Biochemist: A phenylalanine on a loop stands out at this site on our target, a LytTR family transcriptional regulator from Pseudomonas, possibly just one domain of it.

The target sequence: MRTIITAQLFGKKLSIPFSEITHFTSGDKYVSAHYPGGELLLDEALKRIEDEFGDYLTRTHRSALVKTHLIVHLVRHIASKRGEVQLEGVDELIPVSETCLRRITGVIESRRRLAA

The starting binder, a nanobody: QVQLQESGGGLVQAGGSLRLSCAASGSTFTIDIMGWYRQAPGKLRELVAAIDDDGNTLYADSVKGRFTISRDNAKNTVYLQMNSLKAEDTAVYYCNAYHIVGGFVDGYWGQGTQVTVSS

Here is the predicted structure of the unmutated complex.
Amino acid sequence: MRTIITAQLFGKKLSIPFSEITHFTSGDKYVSAHYPGGELLLDEALKRIEDEFGDYLTRTHRSALVKTHLIVHLVRHIASKRGEVQLEGVDELIPVSETCLRRITGVIESRRRLAA
Amino acid sequence: QVQLQESGGGLVQAGGSLRLSCAASGSTFTIDIMGWYRQAPGKLRELVAAIDDDGNTLYADSVKGRFTISRDNAKNTVYLQMNSLKAEDTAVYYCNAYHIVGGFVDGYWGQGTQVTVSS
């Protein structure tokens, strides 16, 4: 498993420790590795990231993986049957698809039991 | 410490133009990469355009030919000229800046400026 994530932009090498990354999202051409100061644009599939780092990540959406230990709470939207998660240190709420809600609930419940 | 301030957002009719600016303060050195991202409601943030300190540019396919990124290195300021605006361009636009030290990136975000395109 990589401990340093490296991207290329304009022929420049941009590296960040995996420990600084809070979540990954996929767009049309790139997977973005998000950290407090920005995004690294990766030329690899979100599935590849999930396979390599899966012990540390939770999928919330077809286009989003989050650091599991950073999940603070889940906001549910009853009408749309979707939700959002708040990550520690991340201002932006991360979308949670309907199919992923049970997984996120399970993560939060497991943390509550361990905190006891 | 670098701080980014966006300006130039607002309401505009489809087919119109806006020019966004973002000034970086708190640095005496040229920032390596500056760019613009946007986030529409219910969508993930996406790259719009980026420019390095040599003037090399990158654009999202959805904006090519309509938007132009430029920068003034002496002022550490990046600009986004947005022409032929469409309703789909409605979003909050965020300025971003990267400084690279030893291959490691140190990055900064602005607060965002709203662009609304009415039909």

Structural biologist: That is target Phe10. Numbering runs sequentially along each chain, with no antibody scheme. All structures and binding changes here are computed predictions, not measurements.

Biochemist: The first step is Asp52→Gly, in the binder's CDR2. What happens?

Structural biologist: It ranks higher and becomes the baseline. The aspartate packs against target Phe10 and forms a salt bridge with Lys12, while glycine only grazes Phe10. Binder Asp32 now pairs with Lys12, and binder Val105 gains target Ile16. Removing a carboxylate beside an aromatic ring may help when another acid can serve the lysine.

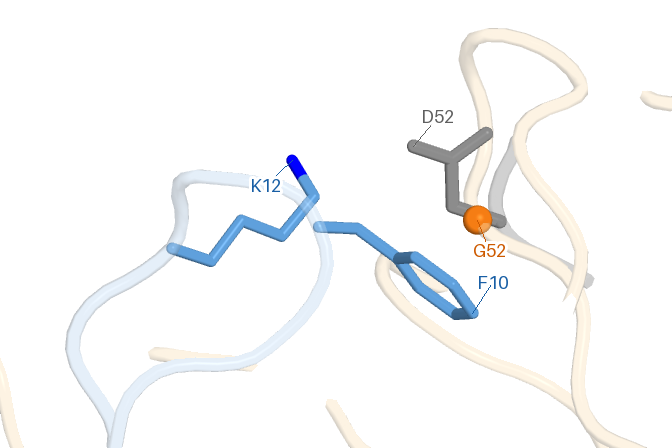
Asp52→Gly beside Phe10 and Lys12, with the old side chain gray, the new residue orange and target residues blue. In every panel, a dashed line is a polar contact in that particular model; a bond that most other predictions lack is treated as absent in the text.

Biochemist: What about Leu58→Lys, also in CDR2?

Structural biologist: The predicted effect is negative. Lysine keeps leucine's contact with target Phe10 and reaches Leu41, but binder Val105 loses target Ile16. A charge probably sits poorly between those hydrophobic residues.

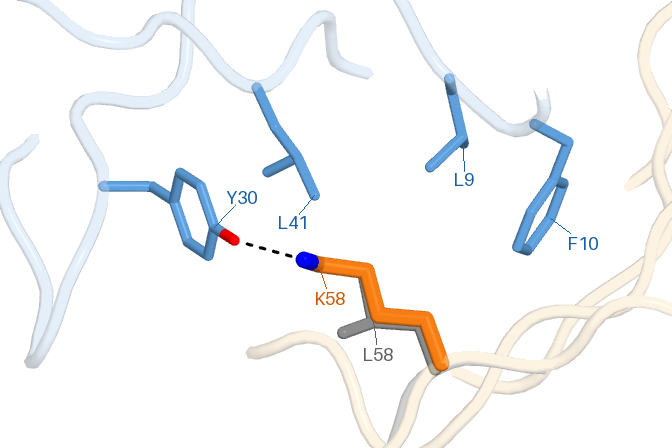
Leu58→Lys with target Leu9, Phe10, Tyr30 and Leu41.

Biochemist: And Tyr98→Leu, in CDR3?

Structural biologist: It comes out ahead in the prediction and joins Gly52 in the baseline. Tyrosine rests on target Gly38 and hydrogen-bonds to the Glu39 backbone, whereas leucine merely brushes those two, Tyr35 and Gly37. Lost contacts don't explain a gain, though a smaller residue might let its neighbors settle.

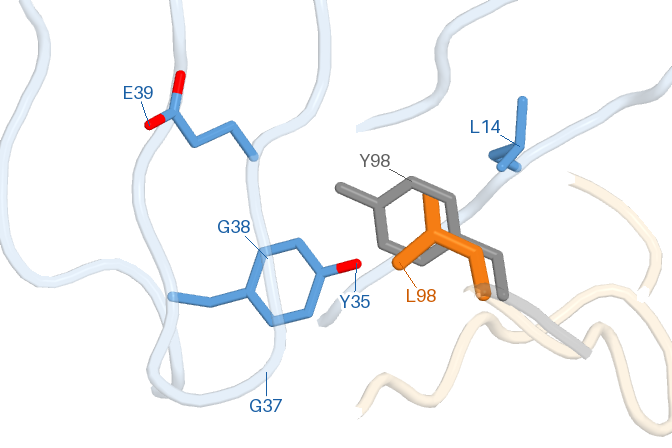
Tyr98→Leu with target Leu14, Tyr35, Gly37, Gly38 and Glu39.

Biochemist: How does Val105→Thr do, further along CDR3?

Structural biologist: It ranks about level, so valine stays. Both pack on target Ile16 and make a backbone hydrogen bond with Ser15. Threonine trades Leu14 and Tyr35 for another bond to the Ser15 backbone, while binder Gly103 loses its own bond there. The changes may offset each other.

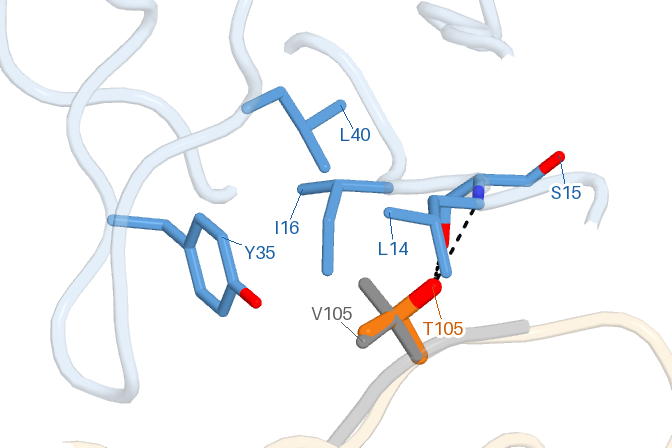
Val105→Thr with target Leu14, Ser15, Ile16, Tyr35 and Leu40.

Biochemist: What does Gly107→Arg do in that loop?

Structural biologist: It ranks far lower. Glycine scarcely meets target Gly37, while arginine hydrogen-bonds to Tyr35 and the Glu39 backbone. However, the binder's framework suffers: Arg45 loses its salt bridge with target Glu39 and backbone bond to Glu92, and Leu44 leaves target Pro95. Fitting a side chain here seems to disturb the surrounding interface.

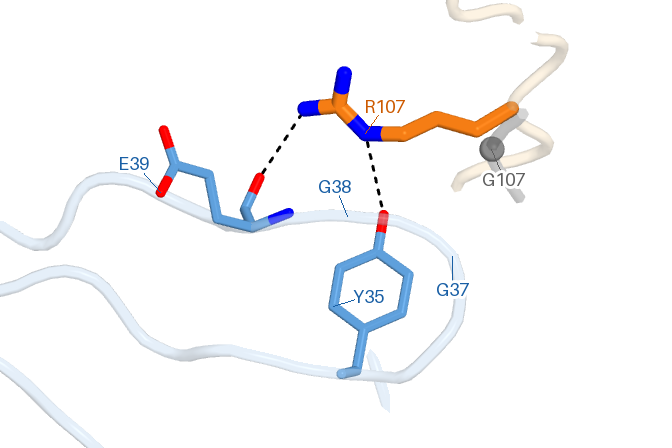
Gly107→Arg with target Tyr35, Gly37, Gly38 and Glu39.

Biochemist: And in CDR1, Ile33→Tyr?

Structural biologist: That comes out behind in the prediction. Isoleucine nestles against target Leu9, Phe10, Lys12 and Leu14. Tyrosine adds a hydrogen bond to the Leu9 backbone but gives up Lys12, and binder Asp32 and Ala50 stop packing on Lys12 and Phe10, respectively. The ring may be too bulky.

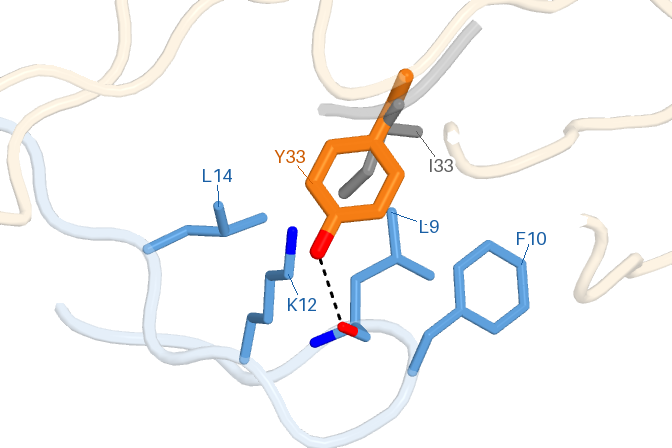
Ile33→Tyr with target Leu9, Phe10, Lys12 and Leu14.

Biochemist: Suppose it shrinks instead, Ile33→Val?

Structural biologist: The predicted effect is roughly neutral, and isoleucine stays. Valine holds target Leu9 and Phe10 without reaching Lys12 or Leu14, suggesting that the first pair matters more here.

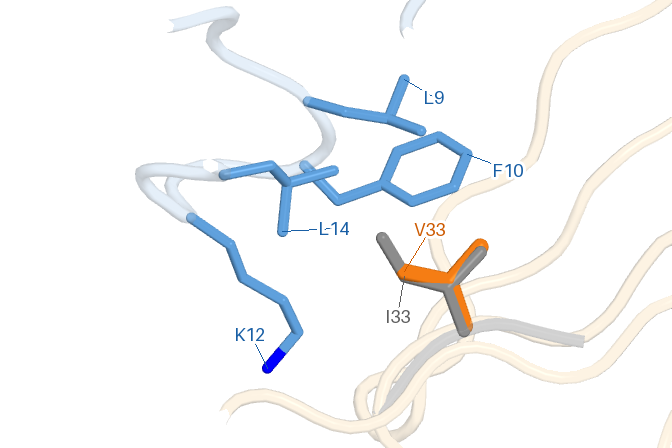
Ile33→Val with target Leu9, Phe10, Lys12 and Leu14.

Biochemist: What of Asn96→Thr, at the base of CDR3?

Structural biologist: It ranks lower. Asparagine hydrogen-bonds to the backbone of target Gly37, while threonine, probably too short, finds no stable partner. Binder Gly103 also loses its bond to target Ser15. Binder Arg45 exchanges its backbone bond to target Glu92 for a salt bridge, apparently without making up the loss.

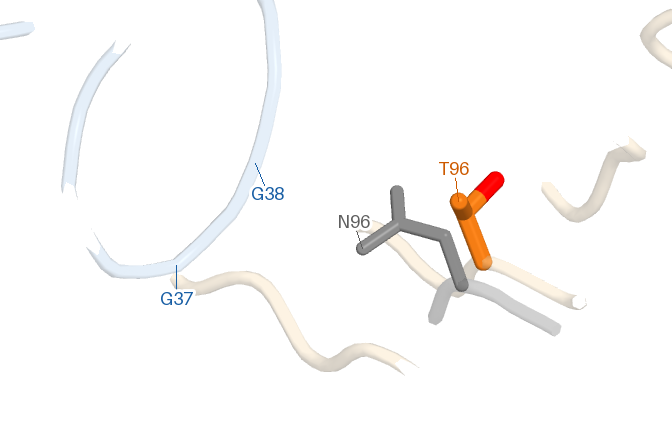
Asn96→Thr with target Gly37 and Gly38.

Biochemist: Does the CDR3 swap Ile100→Glu change anything?

Structural biologist: The ranking hardly moves, so the baseline stands. Isoleucine packs on target Lys12 and Leu14. Glutamate keeps only Leu14 and forms no salt bridge with the lysine, and binder Ile33 loses Leu14. This position seems tolerant even of a charge.

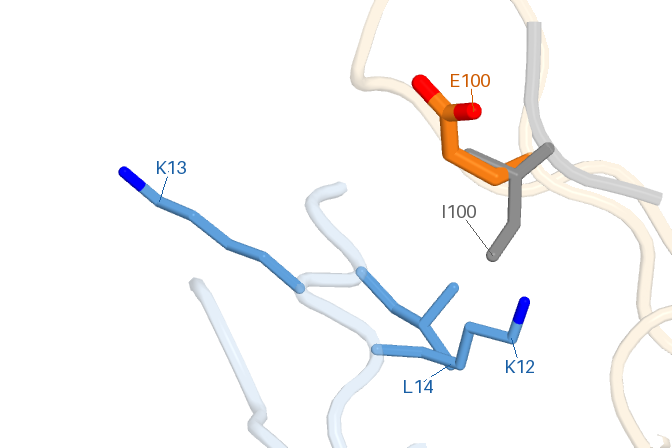
Ile100→Glu with target Lys12, Lys13 and Leu14.

Biochemist: How about Ile51→Val, in CDR2?

Structural biologist: It comes out even in the prediction and isn't kept. Either residue only skims target Phe10, so one carbon fewer has little to disturb.

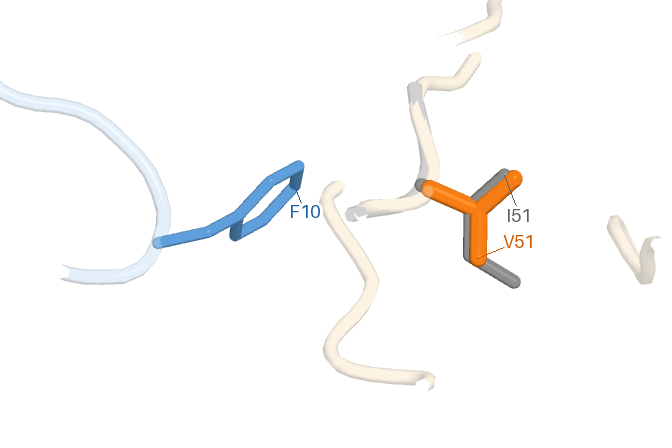
Ile51→Val with target Phe10.

Biochemist: Back in CDR1, what about Ile33→Leu?

Structural biologist: It ranks much the same, and isoleucine remains. Leucine preserves the contacts with target Leu9, Phe10, Lys12 and Leu14. Taken with valine and tyrosine, this suggests a place for a modest aliphatic side chain, however it branches.

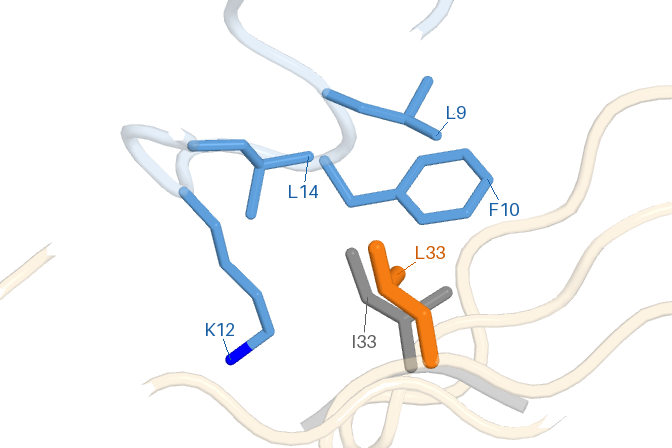
Ile33→Leu with target Leu9, Phe10, Lys12 and Leu14.

Biochemist: And Thr57→Ala, in CDR2?

Structural biologist: The predicted effect is negligible, leaving the baseline unchanged. Threonine and alanine both have only a glancing contact with target Phe10, so the hydroxyl appears to offer the interface little.

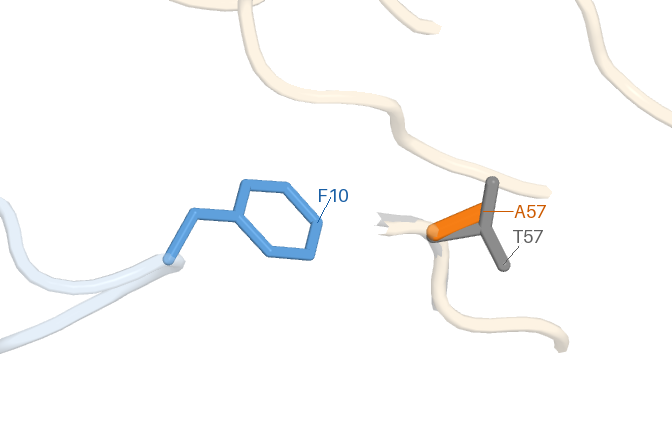
Thr57→Ala with target Phe10.

Biochemist: What comes of Tyr108→Leu, at the end of CDR3?

Structural biologist: It ranks alongside the baseline, which keeps tyrosine. The hydrogen bond to target Gly37 runs from backbone to backbone, so leucine makes it too. Binder Val105 loses target Leu14 at no evident cost.

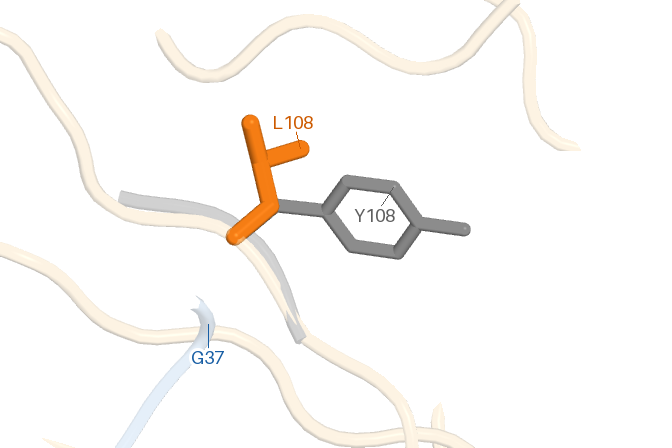
Tyr108→Leu with target Gly37.

Biochemist: How does an aromatic swap in CDR2, Leu58→Tyr, fare?

Structural biologist: It falls behind in the prediction. Tyrosine retains target Phe10 and adds Tyr30, but binder Arg45 loses its backbone bond to target Glu92. Reaching further than leucine may shift how the nanobody sits.

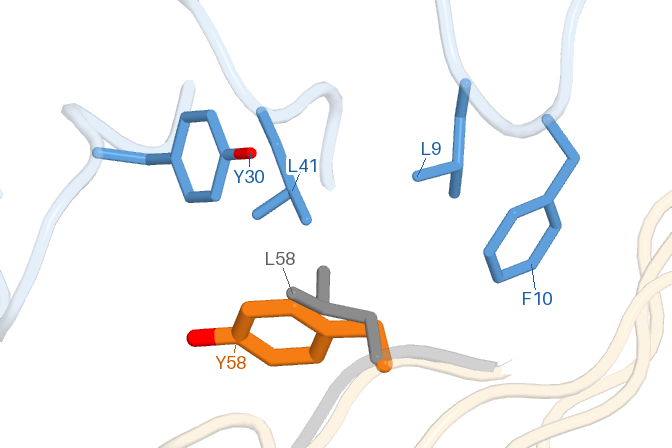
Leu58→Tyr with target Leu9, Phe10, Tyr30 and Leu41.

Biochemist: And nearby, Asn56→Trp?

Structural biologist: The predicted effect is strongly negative. Both residues pack on target Phe10, but with tryptophan, binder Ile33 loses target Leu9. Binder Leu44 also leaves target Glu92, and binder Arg45 trades its backbone bond there for a salt bridge. The large ring plausibly crowds the Phe10 loop.

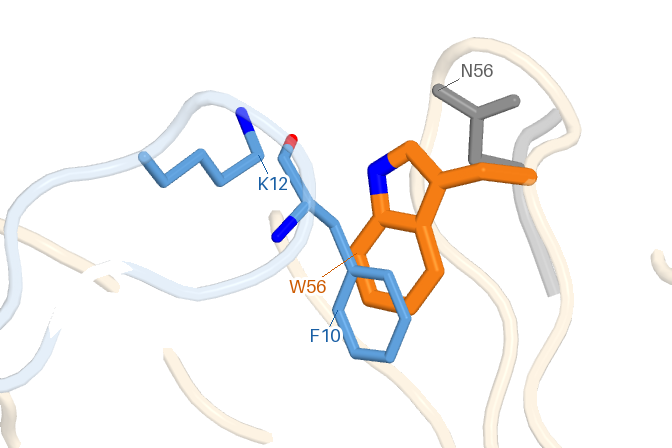
Asn56→Trp with target Phe10 and Lys12.

Biochemist: What about the same ring two positions along, Leu58→Trp?

Structural biologist: It ranks lower. Tryptophan adds target Leu41 to Phe10, and binder Tyr37 gains a bond to the target's Glu39 backbone. Yet binder Arg45 loses its links to target Glu39 and Glu92, and binder Tyr108 its bond to target Gly37. Lysine, tyrosine and tryptophan each add a contact here and cost others, so leucine's compactness may be its advantage.

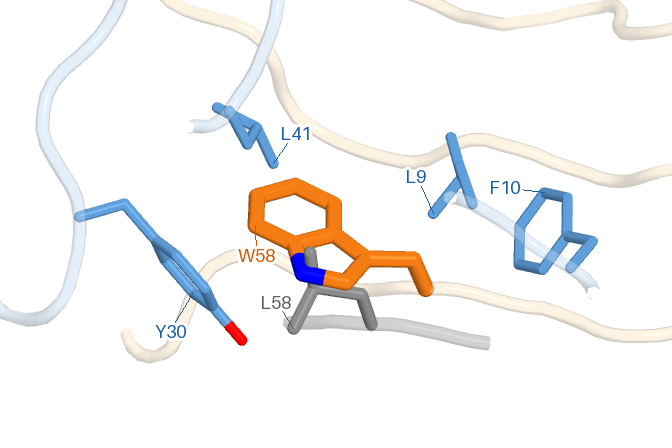
Leu58→Trp with target Leu9, Phe10, Tyr30 and Leu41.

Biochemist: And Gly107→Pro, in CDR3?

Structural biologist: It comes out far behind in the prediction. Proline packs on target Gly37, which glycine only brushes, but neighboring binder Tyr108 loses its backbone bond to that residue. As with arginine, the salt bridge from binder Arg45 to target Glu39 disappears. The loop probably needs glycine's small size or flexibility.

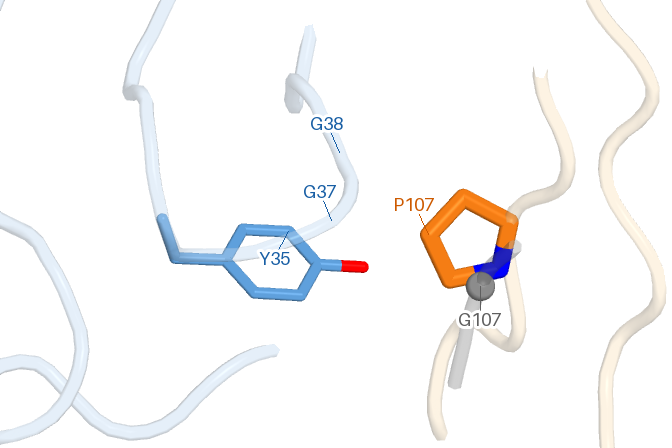
Gly107→Pro with target Tyr35, Gly37 and Gly38.

Biochemist: Which design is best overall?

Structural biologist: The one carrying Asp52→Gly and Tyr98→Leu. It ranks far higher than the start, and its interface is predicted with confidence.

Its sequence: QVQLQESGGGLVQAGGSLRLSCAASGSTFTIDIMGWYRQAPGKLRELVAAIGDDGNTLYADSVKGRFTISRDNAKNTVYLQMNSLKAEDTAVYYCNALHIVGGFVDGYWGQGTQVTVSS

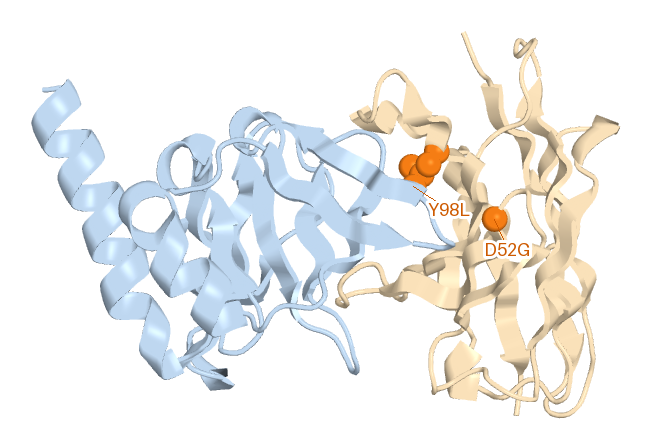
The whole final complex, with the target pale blue, the binder pale orange and side chains that differ from the start as orange spheres.

Biochemist: So what does this target want from a binder?

Structural biologist: The predictions favor modest side chains around target Phe10: an aliphatic residue at binder position 33, leucine at 58, asparagine at 56 and glycine at 52. Binder Asp32 and Asp53 supply the negative charge for target Lys12.

In CDR3, the favored design bonds to the backbone of target Ser15 through Gly103 and Val105, and to that of target Gly37 through Asn96 and Tyr108. Binder Phe104 covers target Ile4, Ile16 and Pro17. Leucine is preferred to tyrosine at 98, and glycine to arginine or proline at 107, while 51, 57, 100, 105 and 108 tolerate the swaps tried. In the framework, Leu44 packs on target Thr25, Glu92 and Pro95, and Arg45 holds target Glu39 and Glu92, though neither is tested by a swap.

The predictions argue against aromatic bulk at 33, 56 or 58, lysine at 58 and threonine at 96. Above all, they discourage gaining a local contact at the expense of those the rest of the binder already makes.